# Editing a nanobody against a Paenibacillus peptidase S24-like protein

The surface this nanobody covered on its target, a peptidase S24-like protein from Paenibacillus, was made of loops and short stretches of strand, with glutamates set among hydrophobic and polar side chains. Nothing was measured in the lab: every structure was modelled, and each effect was judged from the computed interface.

Target sequence: MGKFFYRVNDDGMSGDYIHDGDLVLISETQYVSPNEISAIASDLDISRILLRRVTTDGSVYILVPSNPEYELESREEILVVGKVIKKVI

Starting nanobody: QVQLVESGGGLVQAGDSLRLSCAASGRTFLTPAAGWFRQALGKEREFVAVIRLIDGSTYYTDSVKGRFTISRDNAKNTVYLQMNSLKPEDTAVYYCARALRQRVRGYYEPEKYDYWGQGTQVTVSS

Numbering runs sequentially along each chain, without an antibody scheme. Each round edited the parent sequence, meaning the best design so far.

## Round 1

The first edit changed valine 104 to leucine in the binder's CDR3, where Val104 lay against target Gly58, Ser59, Val60 and Tyr61. It was predicted to stabilize the complex and was kept. Leu104 touched the same residues, so its longer hydrophobic side chain probably just filled the patch better.

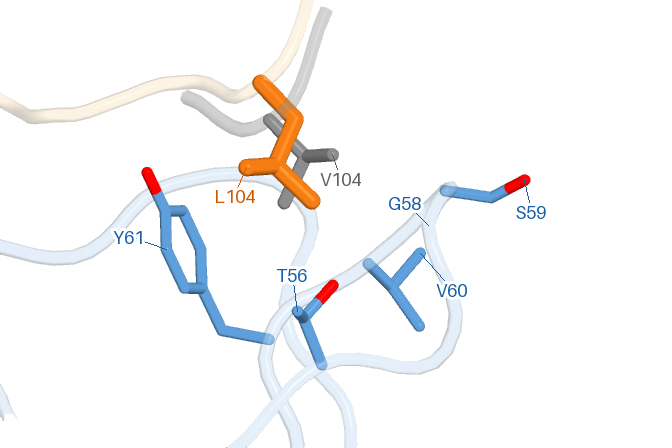
Valine 104 (old, gray) to leucine (new, orange), with target residues Thr56 and Gly58 to Tyr61 in blue. Throughout, dashed lines are the polar contacts of just the one model drawn; the discussion ignores those that don't recur across predictions.

## Round 2

In CDR1, a residue that only grazed target Gln30, Val80 and Val81 was shortened, leucine 30 to alanine. The edit was predicted to be deleterious and was dropped. Ala30 brushed Gln30 alone, suggesting that even light contact with the valines had been useful.

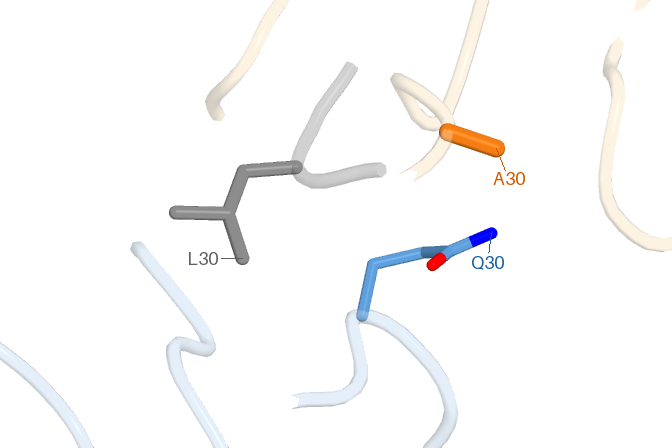
Leucine 30 to alanine near target Gln30, with the old binder overlaid on the new pose.

## Round 3

This round paired arginine 52 to tyrosine in CDR2 with glutamine 102 to phenylalanine in CDR3. Arg52 had no lasting target contact, whereas Gln102 rested on target Tyr61 and hydrogen-bonded to the backbones of Gln30 and Ile78. Predicted to be strongly destabilizing, the pair was discarded. The model found no reliable placement for the binder. Phenylalanine's side chain cannot hydrogen-bond as glutamine's does, a plausible cause, though Tyr52 may have contributed.

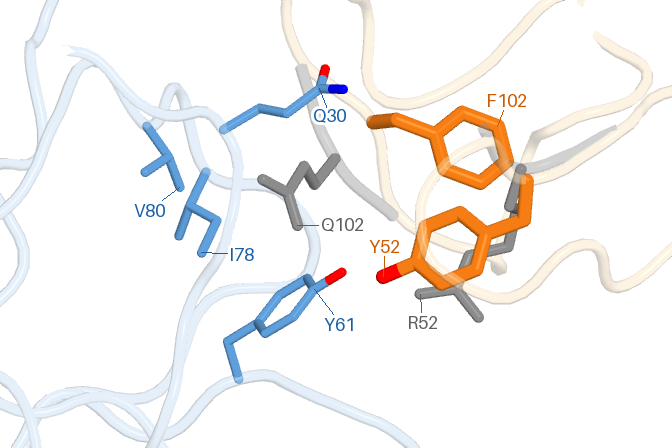
Arginine 52 to tyrosine and glutamine 102 to phenylalanine, overlaid on the parent's pose near target Gln30, Tyr61, Ile78 and Val80.

## Round 4

Leucine 30 to phenylalanine came with arginine 103 to tyrosine. The binder's Leu30 lightly touched target Gln30, Val80 and Val81, and its Arg103 formed a salt bridge with Glu77. The prediction was severely deleterious, so the parent sequence stood. Docking became uncertain, perhaps through loss of the charge pair, crowding at position 30, or both.

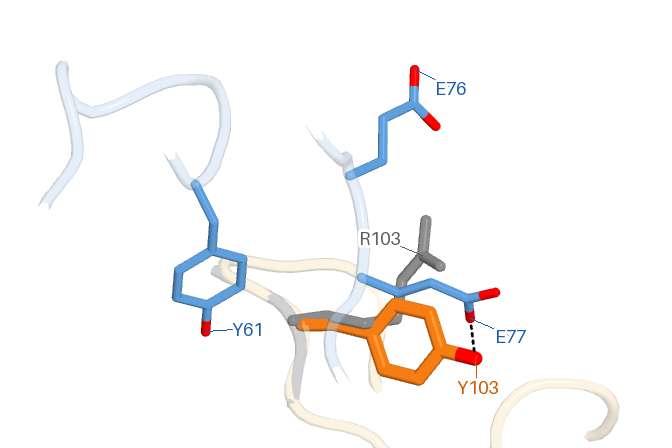
Arginine 103 to tyrosine beside target Tyr61, Glu76 and Glu77.

## Round 5

Next came threonine 31 to asparagine, at a CDR1 position in faint contact with target Gln30. This was predicted to be neutral and was not adopted. Asn31 made the same faint contact, as might be expected when one small polar residue replaces another.

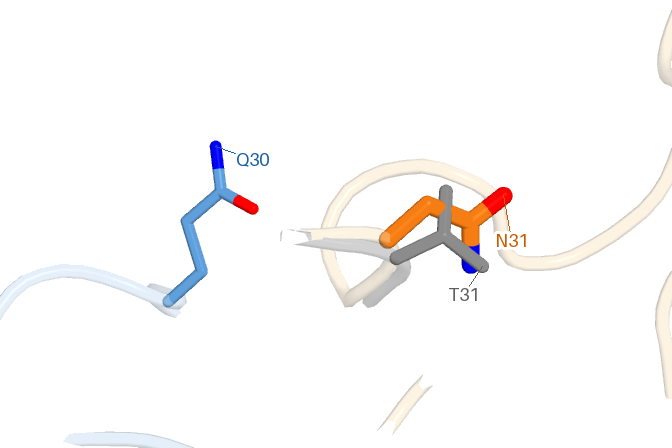
Threonine 31 to asparagine beside target Gln30.

## Round 6

The edit was isoleucine 54 to lysine in CDR2, where Ile54 leaned on target Gln30 and Tyr31. It was predicted to destabilize the complex and was rejected. Lys54 retained only Tyr31, while the binder's Gln102 gained packing on target Ile78 and its Leu104 left Gly58. A flexible, charged chain probably suited this spot less than a branched hydrophobic one.

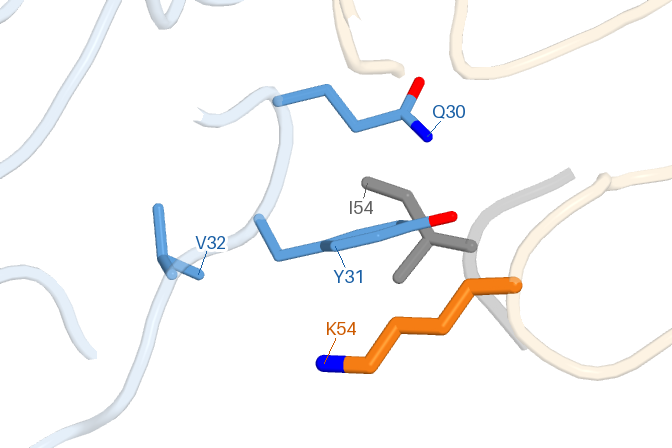
Isoleucine 54 to lysine near target Gln30, Tyr31 and Val32.

## Round 7

Phenylalanine 29 to isoleucine in CDR1 was combined with tyrosine 115 to arginine in CDR3. Phe29 lay against target Glu28; Tyr115 had no consistent partner. A large destabilization was predicted, and neither edit was kept. Ile29 lost steady contact with the target, and Arg115 merely skimmed target Leu44. Losing the ring's broad surface may have mattered, but the edits were not separated.

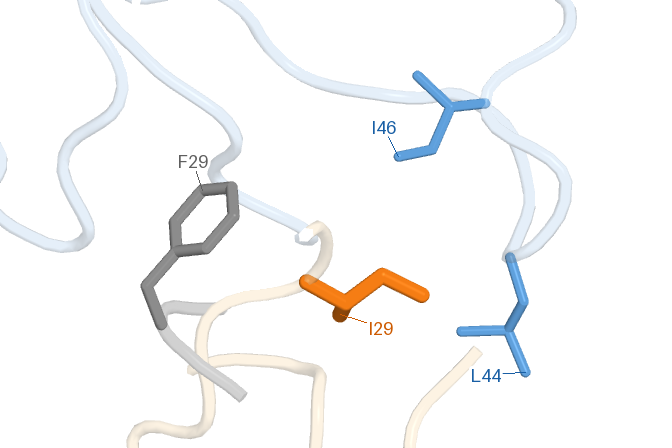
Phenylalanine 29 to isoleucine, with target Leu44 and Ile46 drawn and the old binder overlaid on the new pose.

## Round 8

Two CDR3 neighbors changed, leucine 100 to phenylalanine and arginine 101 to glycine. Leu100 touched target Leu44, while Arg101 lay along Glu77 and Leu79 and formed a salt bridge with Glu77. The combination was predicted to be highly deleterious and was abandoned. No dependable pose emerged. Glycine may have stripped away packing and loosened the loop, and Phe100 may have been too bulky.

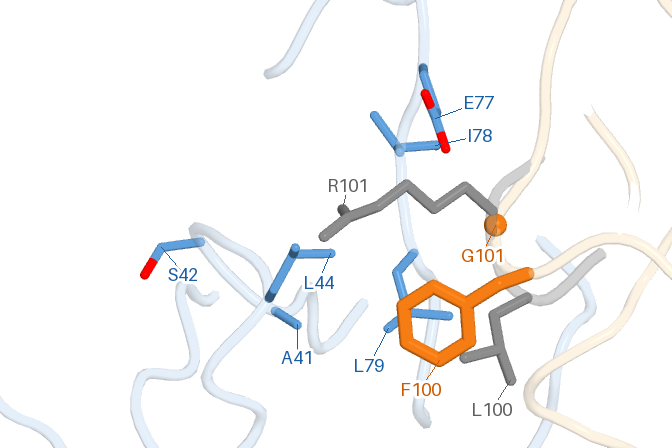
Leucine 100 to phenylalanine and arginine 101 to glycine, near target Leu44, Glu77, Ile78 and Leu79.

## Round 9

The same residues, with the same contacts, were edited differently: leucine 100 to alanine and arginine 101 to tyrosine. These edits were predicted to be beneficial, and both entered the parent sequence. Ala100 only grazed target Leu44, Ile78 and Leu79, while Tyr101 spread across Glu77, Ile78 and Leu79. The salt bridge from position 101 thus appeared dispensable, possibly because a ring with a small neighbor fitted this partly hydrophobic surface better.

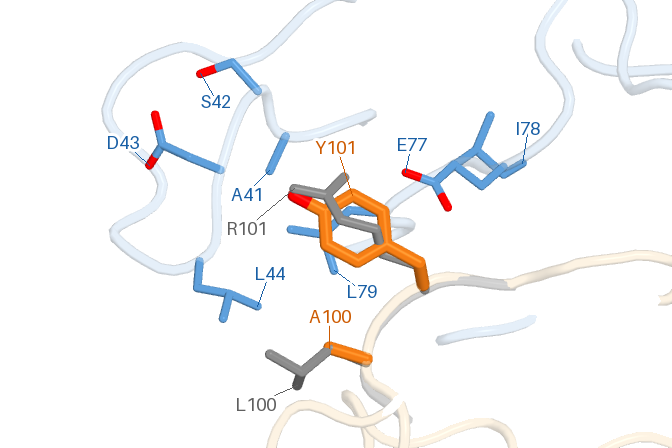
Leucine 100 to alanine and arginine 101 to tyrosine, near target Leu44, Glu77, Ile78 and Leu79.

## Round 10

Glutamine 102 to tryptophan accompanied leucine 104 to asparagine. Gln102 still bridged the target backbone at Gln30 and Ile78, and Leu104 covered Gly58 to Tyr61. The pair was predicted to destabilize the complex severely and was set aside. The binder could not be placed with confidence; either a large ring at 102 or a polar group at 104 could explain that.

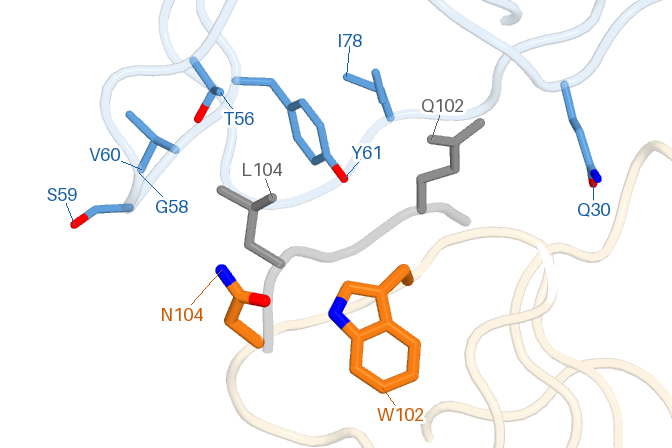
Glutamine 102 to tryptophan and leucine 104 to asparagine, overlaid on the parent's pose near target Gln30, Gly58 to Tyr61 and Ile78.

## Round 11

Proline 32 to valine in CDR1 was tried with glutamine 102 to asparagine. Pro32 scarcely reached target Gln30, and Gln102 held its Gln30, Tyr61 and Ile78 contacts. The model predicted a more stable complex, and both edits were carried forward. Asn102 preserved those contacts, and Val32 settled against target Gln30 and Tyr31. New backbone hydrogen bonds linked binder Thr31, Ile54 and Arg103 to target Gln30, Tyr31 and Tyr61, respectively. A shorter amide, release from proline's rigidity, or both may have let the loops sit closer.

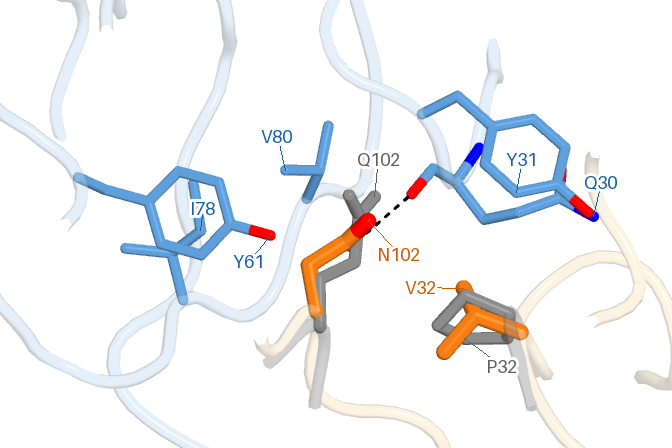
Proline 32 to valine and glutamine 102 to asparagine, near target Gln30, Tyr31, Tyr61 and Ile78.

## Round 12

A single edit, tyrosine 101 to threonine, replaced the ring now covering target Leu44, Glu77, Ile78 and Leu79. It was predicted to be strongly deleterious and was not kept. Thr101 reached neither leucine, binder Val32 left target Tyr31, and Arg103 lost its backbone bond to target Tyr61. The large side chain seemed to support the interface beyond its own patch.

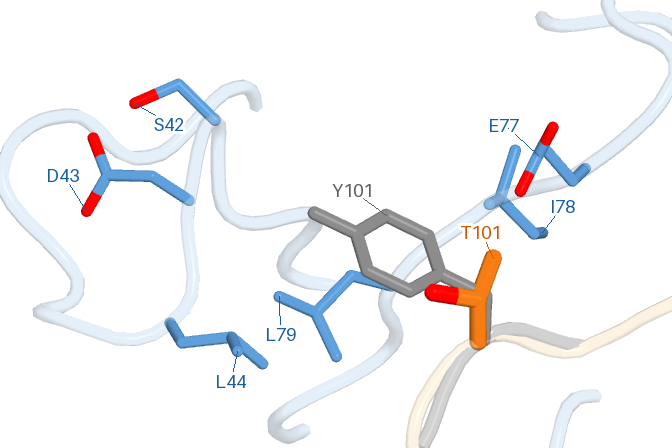
Tyrosine 101 to threonine near target Leu44, Glu77, Ile78 and Leu79.

## Round 13

Isoleucine 54 to valine was paired with alanine 100 to methionine. Ile54 packed against target Tyr31 and made a backbone hydrogen bond with it; Ala100 skimmed Leu44 and Leu79. Destabilization was predicted, leaving the parent sequence unchanged. Val54 kept both interactions and Met100 pressed more fully on the leucines, so the contacts did not explain the decline.

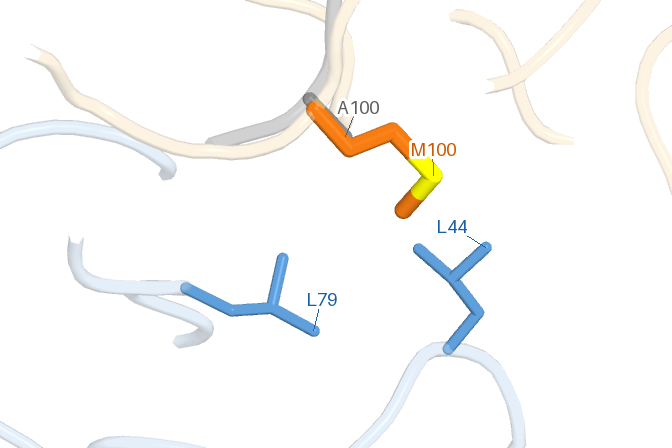
Alanine 100 to methionine beside target Leu44 and Leu79.

## Round 14

The edits were threonine 31 to tyrosine and tyrosine 101 to phenylalanine. Binder Thr31 made a backbone hydrogen bond with target Gln30, and Tyr101 spanned Leu44 and Glu77 to Leu79. Together they were predicted to be deleterious and were dropped. Both new residues kept those contacts, but binder Phe29 lost its own backbone bond to target Gln30. Added bulk may have shifted CDR1, or the hydroxyl at 101 may have mattered.

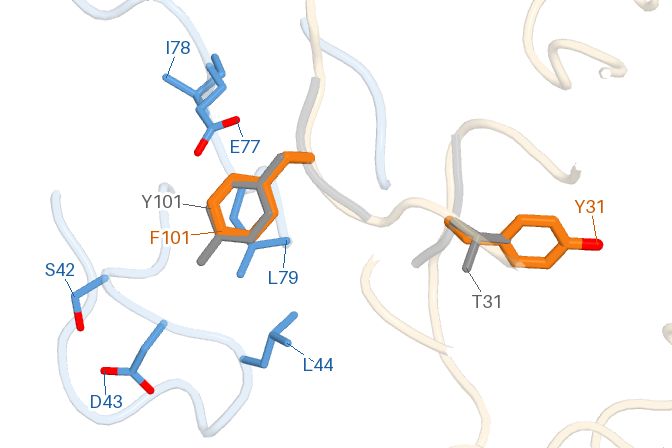
Threonine 31 to tyrosine and tyrosine 101 to phenylalanine, with target Leu44, Glu77, Ile78 and Leu79.

## Round 15

Phenylalanine 29 to glutamate came with asparagine 102 to serine. Phe29 touched target Met1 and Glu28 and made a backbone bond with Gln30; Asn102 contacted Gln30, Tyr61 and Ile78. Predicted to destabilize the complex greatly, the pair was rejected. Glu29 sat near target Glu28, probably repelling it, and Ser102 hydrogen-bonded to Tyr61 instead of Gln30. Binder Val32 also lost its packing on target Tyr31, and Arg103 its bond to Tyr61.

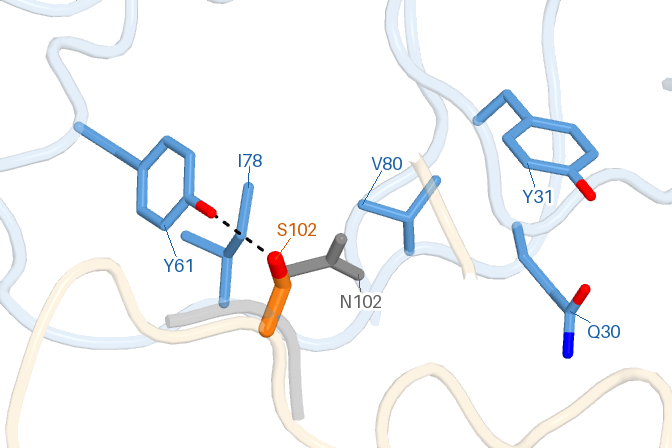
Asparagine 102 to serine near target Gln30, Tyr31, Tyr61 and Ile78.

## Round 16

Within CDR3, asparagine 102 to arginine was combined with lysine 112 to arginine. Asn102 joined the target backbone at Gln30 and Ile78, while Lys112 had no regular contact. The effect was predicted to be very deleterious, and both edits were discarded. Neither arginine engaged the target steadily, and binder Val32 lost its packing and Ile54 its backbone bond at target Tyr31. The long, charged Arg102 was the likelier cause.

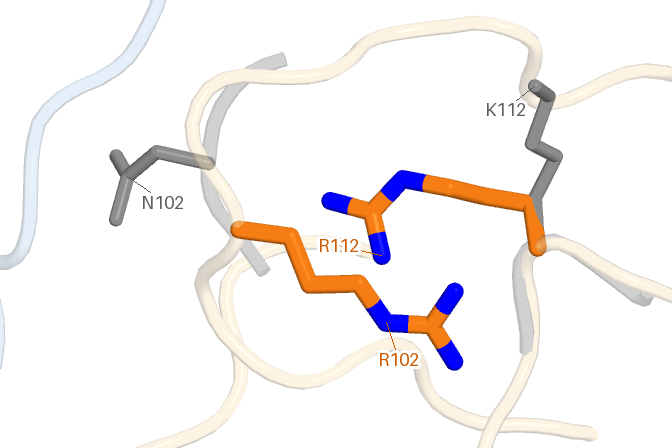
Asparagine 102 to arginine and lysine 112 to arginine, with the old binder overlaid on the new pose and no target residue close enough to draw.

## Round 17

Tyrosine 101 to phenylalanine returned, now with leucine 104 to aspartate. Tyr101 covered target Leu44 and Glu77 to Leu79, and Leu104 lay on Ser59, Val60 and Tyr61. A sharp loss of stability was predicted, so the parent sequence remained. No trustworthy pose was found. Since Phe101 had held its contacts in round 14, suspicion fell mainly on placing a charge against the nonpolar parts of Val60 and Tyr61.

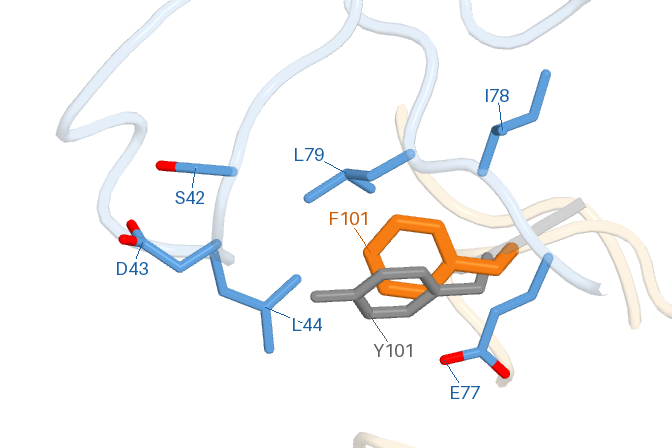
Tyrosine 101 to phenylalanine, overlaid on the parent's pose near target Leu44, Glu77, Ile78 and Leu79.

## What the target asked of a binder

The best design came from round 11 and carried the new residues Val32, Ala100, Tyr101, Asn102 and Leu104. Its interface was modelled with confidence and predicted to be far more stable than the starting one.

Final nanobody: QVQLVESGGGLVQAGDSLRLSCAASGRTFLTVAAGWFRQALGKEREFVAVIRLIDGSTYYTDSVKGRFTISRDNAKNTVYLQMNSLKPEDTAVYYCARAAYNRLRGYYEPEKYDYWGQGTQVTVSS

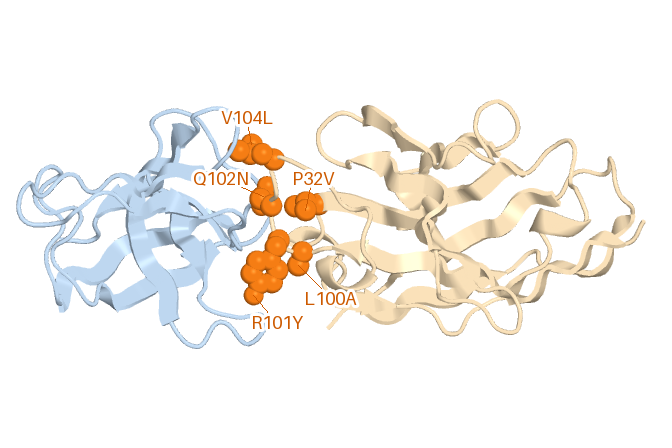
The final complex, with the target in pale blue, the binder in pale orange and the changed side chains as orange spheres.

The predictions favored an interface centered on binder positions 101 to 104: a large aromatic across target Leu44 and Glu77 to Leu79, an amide bonding to the Gln30 backbone, an arginine paired with Glu77, and a leucine on Ser59 to Tyr61. Alanine sufficed at 100. In CDR1 and CDR2, they favored phenylalanine at 29 against target Met1 and Glu28, leucine at 30 reaching Val81, a small polar residue at 31, and branched hydrophobic residues at 32 and 54 against target Tyr31.

Single edits argued against shrinking binder positions 30 or 101 and against lysine at 54. Paired edits, less conclusively, argued against losing the ring at 29, especially to an acid, replacing the amide at 102 or the arginine at 103, and putting a polar or charged group at 104.